Scientist: The target is translation initiation factor IF-2 from the Terrabacteria group, possibly just one domain: MGFADLSIADIAAEYHLPVEKVFHLCDRFKIAYKNQHTCLALEDAKAVISEILASKPKNLNDQDS

The starting binder is a nanobody: QVQLVESVGGLVQPGDSLRLSCAASGPNFSILITAWFRQVPGKEREFVSHIDDDGNIGYADSVEGRFTISRDSAKRTVYLQMNTLAPEDTAAYYCAALLVRYDSSGTPRMGYSWGQGTLVTVSS

How does it sit, numbering each chain sequentially rather than by an antibody scheme?

Colleague: Every structure and outcome here is predicted, not measured. The binder's CDR3 gathers Leu99, Arg101 and Arg109 around target Phe3, while its Met110 and Tyr112 reach the target's helices. Binder Ile33 in CDR1 lies against target Lys46, Ile49 and Ser50, and CDR2's Asp53 and Asp54 form salt bridges to that lysine. Each mutant is compared with the template, meaning the best binder so far.

Scientist: With phenylalanine in place of Leu32 and leucine in place of Met110, does the binder attach better?

Colleague: No, it is predicted to attach less well. Both original residues touch target Leu42, and Met110 also meets target Leu6 and Ala45 and makes a backbone hydrogen bond to Ala4. The mutant has no reliable pose to show which change hurts.

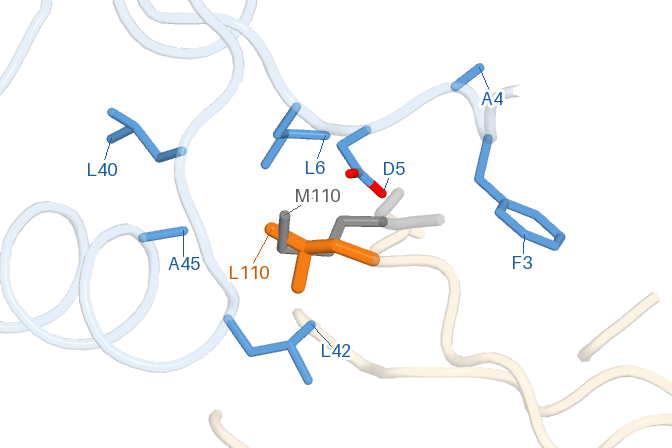
Leucine in place of Met110 near target Ala4, Leu6 and Leu42, with the old side chain gray, the new one orange and target residues blue. The close-ups each come from a single predicted structure, whose polar contacts are dashed; the text counts only contacts that most of the models share.

Scientist: Would skipping methionine in place of Asp53 with arginine in place of Tyr112 mean missing a better binder?

Colleague: No, predicted binding declines. Methionine cannot keep the salt bridge to target Lys46, and arginine removes a ring lying against target Glu14 and Tyr15. Either could matter, though the new contacts are uncertain.

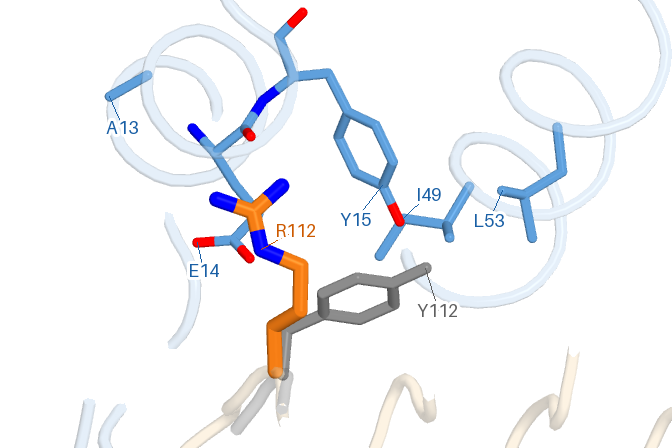
Arginine in place of Tyr112, overlaid on the template's pose near target Glu14 and Tyr15.

Scientist: Does tyrosine in place of Leu98 with tryptophan in place of Tyr112 gain or lose affinity?

Colleague: It loses predicted affinity. Binder Leu98 rests on target Ile49. Two larger rings may crowd the interface, but no dependable pose confirms that.

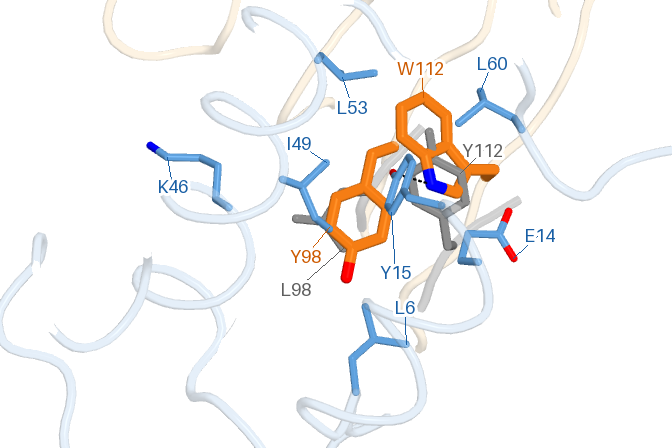
Tyrosine in place of Leu98 and tryptophan in place of Tyr112, near target Tyr15 and Ile49.

Scientist: Is binding worse or better with isoleucine in place of Val100 and serine in place of Arg101?

Colleague: Worse, in the prediction. Binder Val100 touches target Leu42, and binder Arg101 lies against target Phe3. Serine may be too short to cover that ring, but the mutant's placement is unclear and isoleucine could also contribute.

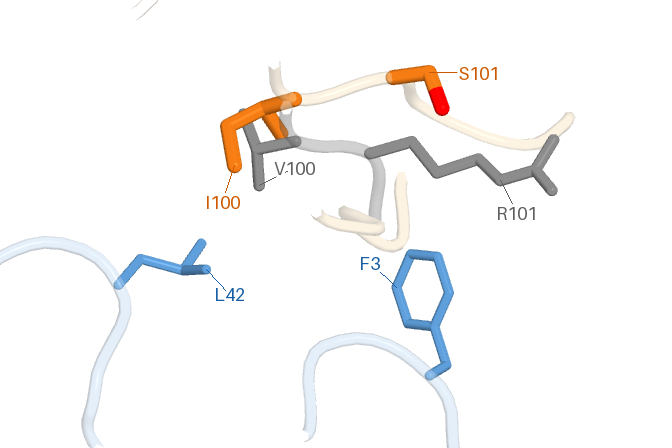
Isoleucine in place of Val100 and serine in place of Arg101, near target Phe3 and Leu42.

Scientist: I'm thinking about glutamate in place of Arg109. Worth it?

Colleague: Not for binding; little change is expected. The salt bridge to target Asp5 and the contact with Ala4 disappear, while packing against target Phe3 stays. That charge pair seems dispensable in this template.

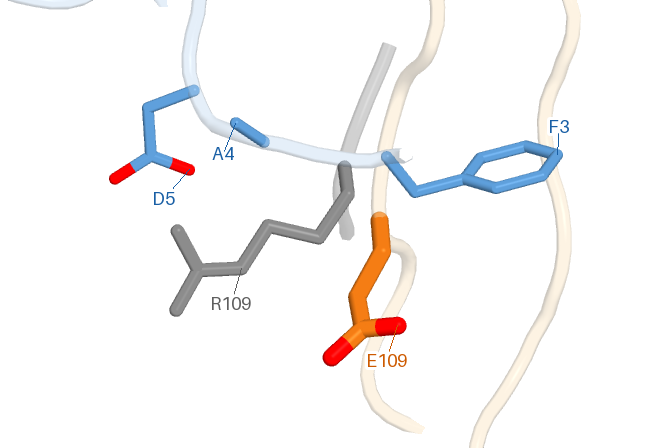
Glutamate in place of Arg109, near target Phe3, Ala4 and Asp5.

Scientist: Does the binder attach better with tyrosine in place of Arg101 plus glutamate in place of Arg109?

Colleague: No, modelled attachment weakens. Both arginines touch target Phe3, and no clear pose emerges without them. Since the glutamate alone is tolerated, the tyrosine or the combination is probably responsible.

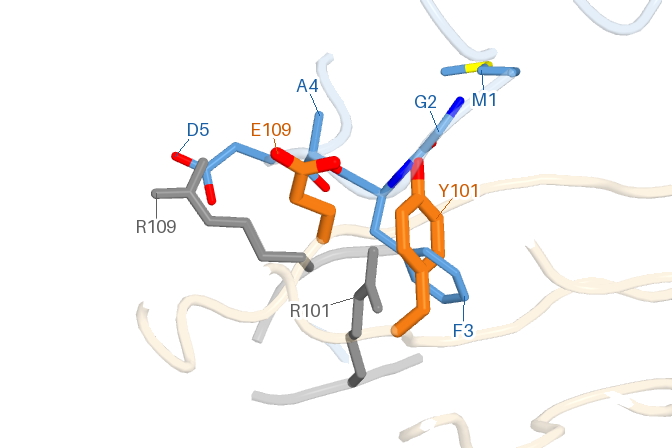
Tyrosine in place of Arg101 and glutamate in place of Arg109, overlaid on the template's pose near target Phe3 and Asp5.

Scientist: If I drop alanine in place of Tyr112, do I miss a better binder?

Colleague: No, binding is predicted to decline. The tyrosine contacts target Glu14 and hydrogen-bonds to target Tyr15. The new arrangement is uncertain, but a methyl group probably fills too little of that space.

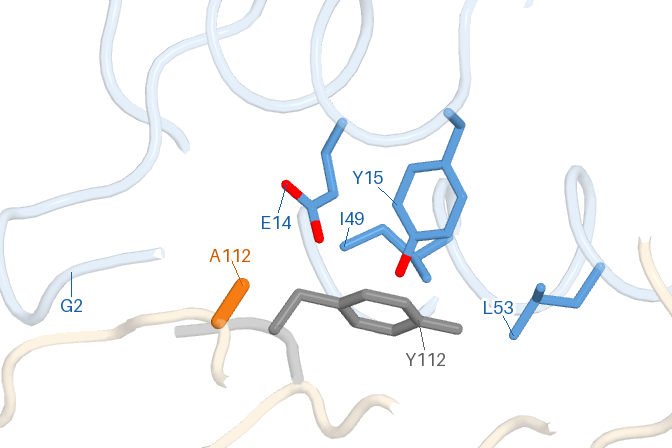
Alanine in place of Tyr112, near target Glu14 and Tyr15.

Scientist: Does leucine in place of Tyr112 gain or lose affinity?

Colleague: It gains predicted affinity and becomes the template. Leucine gives up target Tyr15, keeps Glu14 and reaches Leu6. Binder Pro108 also picks up target Leu42, and binder Trp114 meets target Glu14. Hydrophobic packing seems to matter more here than the tyrosine's hydrogen bond.

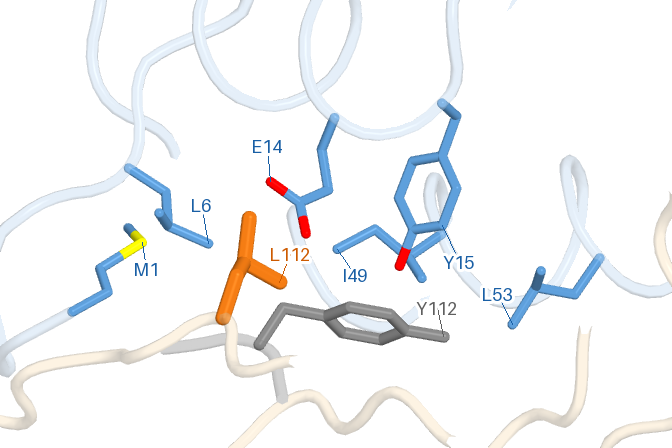
Leucine in place of Tyr112, near target Leu6, Glu14 and Tyr15.

Scientist: Is binding worse or better with histidine in place of Leu98 and arginine in place of Gly111?

Colleague: Worse, as modelled. In this template, the leucine lies against target Lys46 and Ile49, and the glycine grazes target Gly2 and Phe3. Added polarity or bulk may fit poorly, though the mutant's contacts are unresolved.

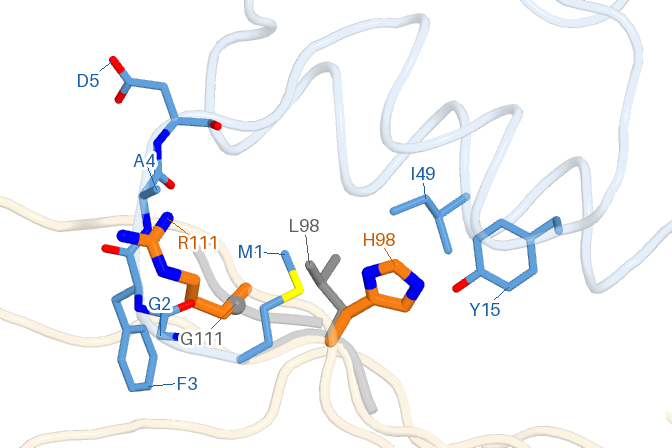
Histidine in place of Leu98 and arginine in place of Gly111, overlaid on the template's pose near target Phe3 and Ile49.

Scientist: Is phenylalanine in place of Leu98 worth it?

Colleague: Probably not; binding is predicted to fall sharply. In this template the rigid ring may not fit where leucine meets target Lys46 and Ile49, but there is no trustworthy pose to check.

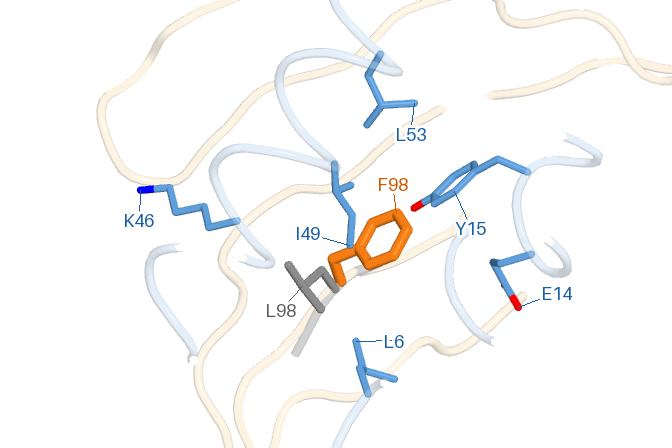
Phenylalanine in place of Leu98, overlaid on the template's pose near target Lys46 and Ile49.

Scientist: Does tyrosine in place of Met110 make the binder attach better?

Colleague: No, it is expected to attach less well. Flexible methionine fits among target Leu6, Leu42 and Ala45. A stiff ring with a polar tip may suit that hydrophobic patch poorly, although its position is uncertain.

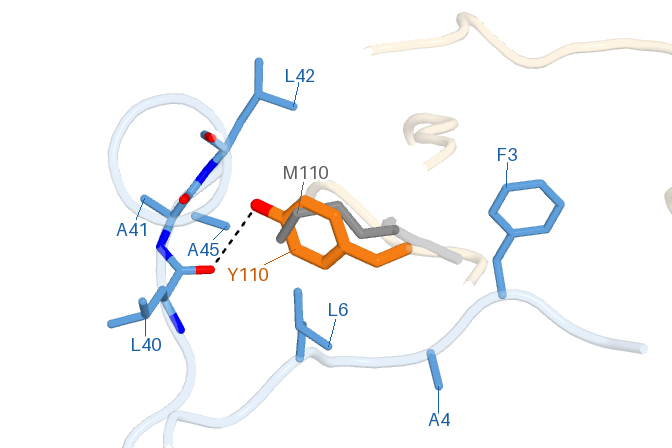
Tyrosine in place of Met110, near target Leu6, Leu42 and Ala45.

Scientist: Would I miss a better binder by dropping phenylalanine in place of Arg101 with leucine in place of Met110?

Colleague: No, computed binding declines steeply. The pair alters both a contact with target Phe3 and the packing between target Leu6 and Leu42. No convincing pose results, and the two effects cannot be separated.

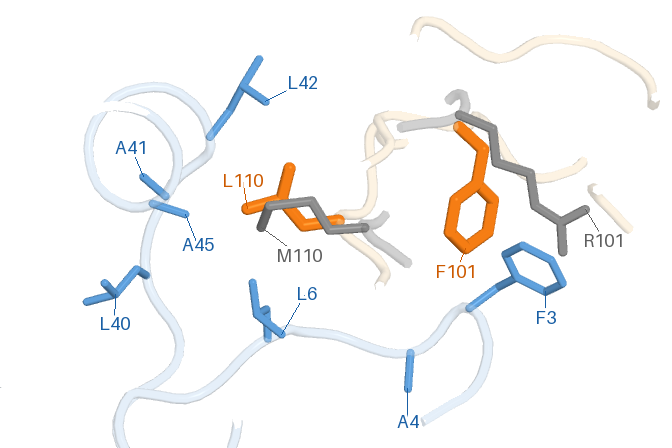
Phenylalanine in place of Arg101 and leucine in place of Met110, near target Phe3, Leu6 and Leu42.

Scientist: Is affinity gained or lost with phenylalanine in place of Asp52 and arginine in place of Leu112?

Colleague: A large loss is predicted. The aspartate sits against target Lys46, and the leucine against target Leu6 and Glu14. Removing an acid beside lysine or adding charge beside target Leu6 could each cost binding, but the new geometry is unknown.

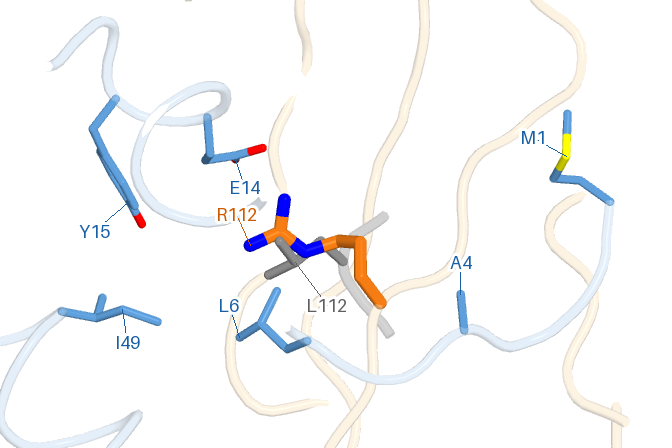
Arginine in place of Leu112, near target Leu6 and Glu14.

Scientist: Is binding worse or better with tyrosine in place of Ala35 and isoleucine in place of Arg101?

Colleague: Much worse, by prediction. The small alanine already touches target Leu53, so tyrosine may lack room, while isoleucine changes a partner of target Phe3. Without a settled pose, neither can be singled out.

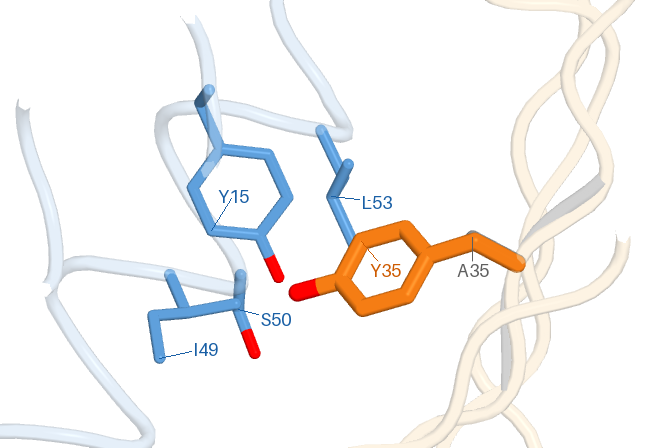
Tyrosine in place of Ala35, overlaid on the template's pose near target Leu53.

Scientist: How about phenylalanine in place of Leu98 with lysine in place of Arg109? Worth it?

Colleague: Probably, yes. A gain in binding is predicted, and both mutations enter the template. The ring keeps target Lys46 and Ile49 and adds Leu42 and Ala45, though binder Met110 loses that alanine. Lysine keeps target Phe3 and the Asp5 salt bridge and adds Ala4. Since the same phenylalanine alone does so badly, lysine may let the loop accommodate it.

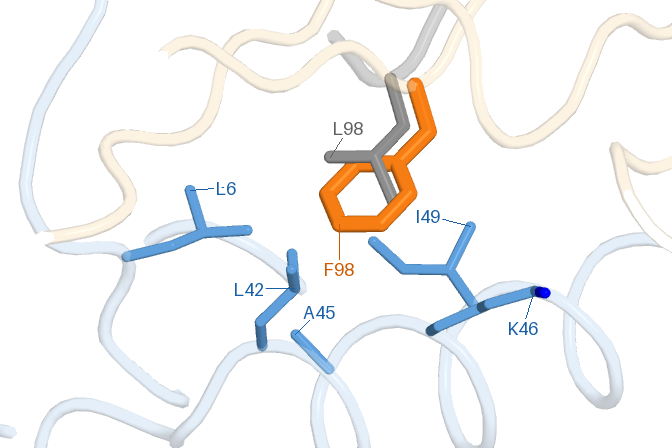
Phenylalanine in place of Leu98, near target Leu42, Ala45, Lys46 and Ile49.

Scientist: Does the binder attach better with serine in place of Ala35 and phenylalanine in place of Leu112?

Colleague: Yes, modelled attachment improves, and both carry forward. Phenylalanine keeps target Leu6 and Glu14 and adds Tyr15 and Ile49, while serine only brushes target Leu53. Binder Glu44 gains packing and a hydrogen bond with target Asn61, and binder Phe98 loses target Leu42. The new ring's wider reach plausibly helps, but neither mutation appears alone.

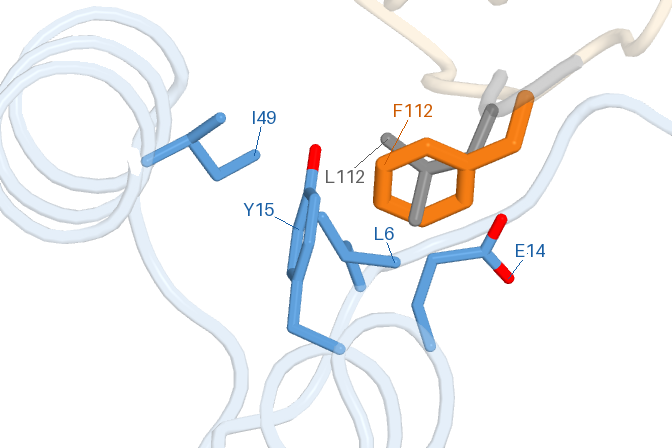
Phenylalanine in place of Leu112, near target Leu6, Glu14, Tyr15 and Ile49.

Scientist: If I leave out tyrosine in place of Phe29 with asparagine in place of Ser113, do I miss a better binder?

Colleague: No, predicted binding is about the same, so the template stays. Either ring covers target Phe3. Asparagine just grazes target Met1, where serine has no stable contact, and binder Glu44 loses its packing against target Asn61.

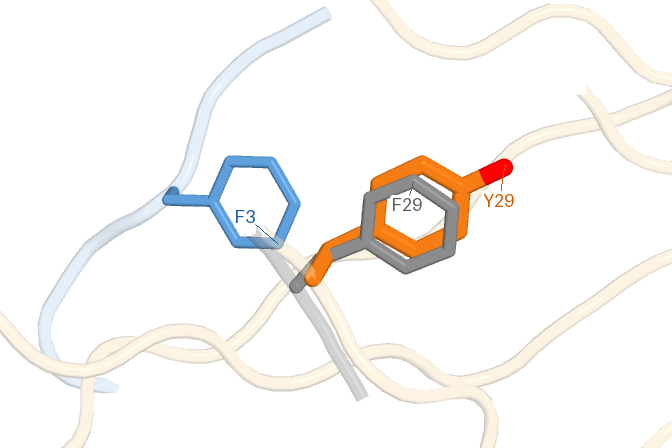
Tyrosine in place of Phe29, near target Phe3.

Scientist: Does aspartate in place of Tyr102 with leucine in place of Lys109 gain or lose affinity?

Colleague: It loses computed affinity. The tyrosine's light touch on target Leu42 goes, and leucine keeps target Phe3 and Ala4 but cannot pair with Asp5. Binder Glu44 also loses its hydrogen bond. Since glutamate at binder position 109 is tolerated in the starting design, the missing salt bridge may not be the whole explanation.

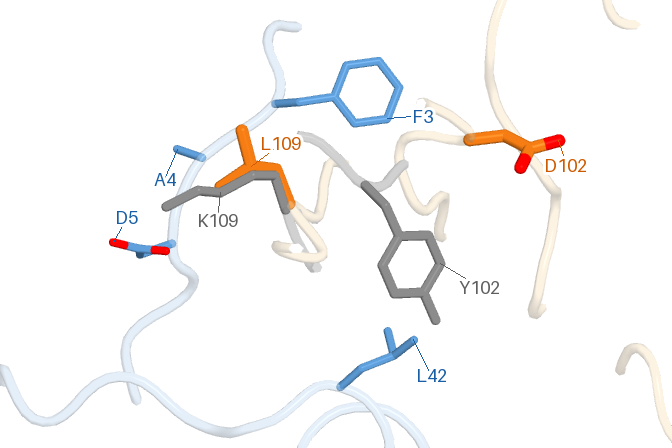
Aspartate in place of Tyr102 and leucine in place of Lys109, near target Phe3, Asp5 and Leu42.

Scientist: Is binding worse or better with alanine in place of Ile33 and asparagine in place of Asp53?

Colleague: Far worse, in the prediction. Alanine gives up isoleucine's hold on target Ile49, Ser50 and Leu53, and asparagine reduces a salt bridge with target Lys46 to a hydrogen bond. Binder Asp52 loses that lysine too, and binder Glu44 loses its bond to target Asn61. A new hydrogen bond from binder Arg45 to target His16 apparently cannot compensate.

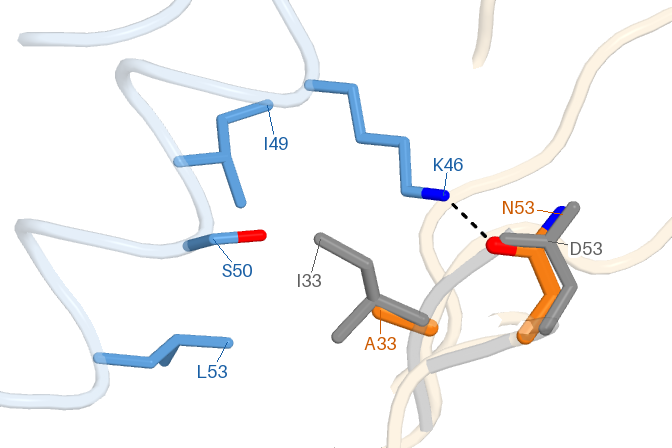
Alanine in place of Ile33 and asparagine in place of Asp53, near target Lys46, Ile49, Ser50 and Leu53.

Scientist: Which design is best overall?

Colleague: The template carrying Ser35, Phe98, Lys109 and Phe112, which has a confidently modelled interface and is predicted to bind far better than the start: QVQLVESVGGLVQPGDSLRLSCAASGPNFSILITSWFRQVPGKEREFVSHIDDDGNIGYADSVEGRFTISRDSAKRTVYLQMNTLAPEDTAAYYCAAFLVRYDSSGTPKMGFSWGQGTLVTVSS

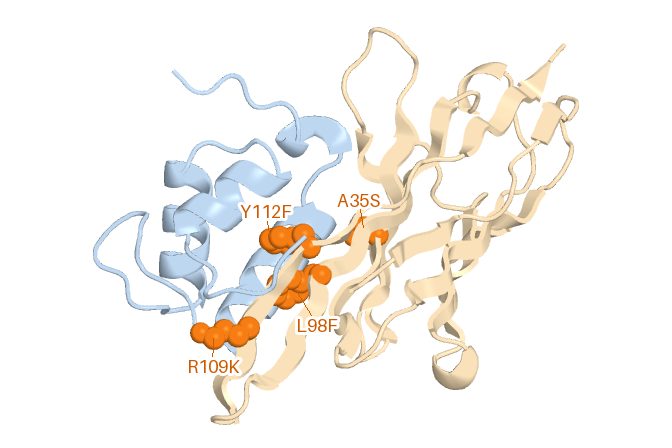
The final complex, with the target pale blue, the binder pale orange and side chains that differ from the start as orange spheres.

Scientist: So what does this target want from a binder?

Colleague: The predictions favor hydrophobic cover for target Leu6, Leu42, Ile49 and Leu53, supplied by binder Ile33, Phe98, Met110 and Phe112. Position 112 does best with a sizeable nonpolar side chain, while the ring at 98 succeeds only alongside Lys109. They also favor keeping the binder's aspartates at 52 to 54 around target Lys46, and an aromatic at 29, Arg101 and Lys109 against target Phe3.

They disfavor alanine at binder position 112 and tyrosine at 110. Arginine at 112, bulk at 35, shrinking Ile33 and replacing Arg101 also look risky, though that evidence comes only from paired mutations.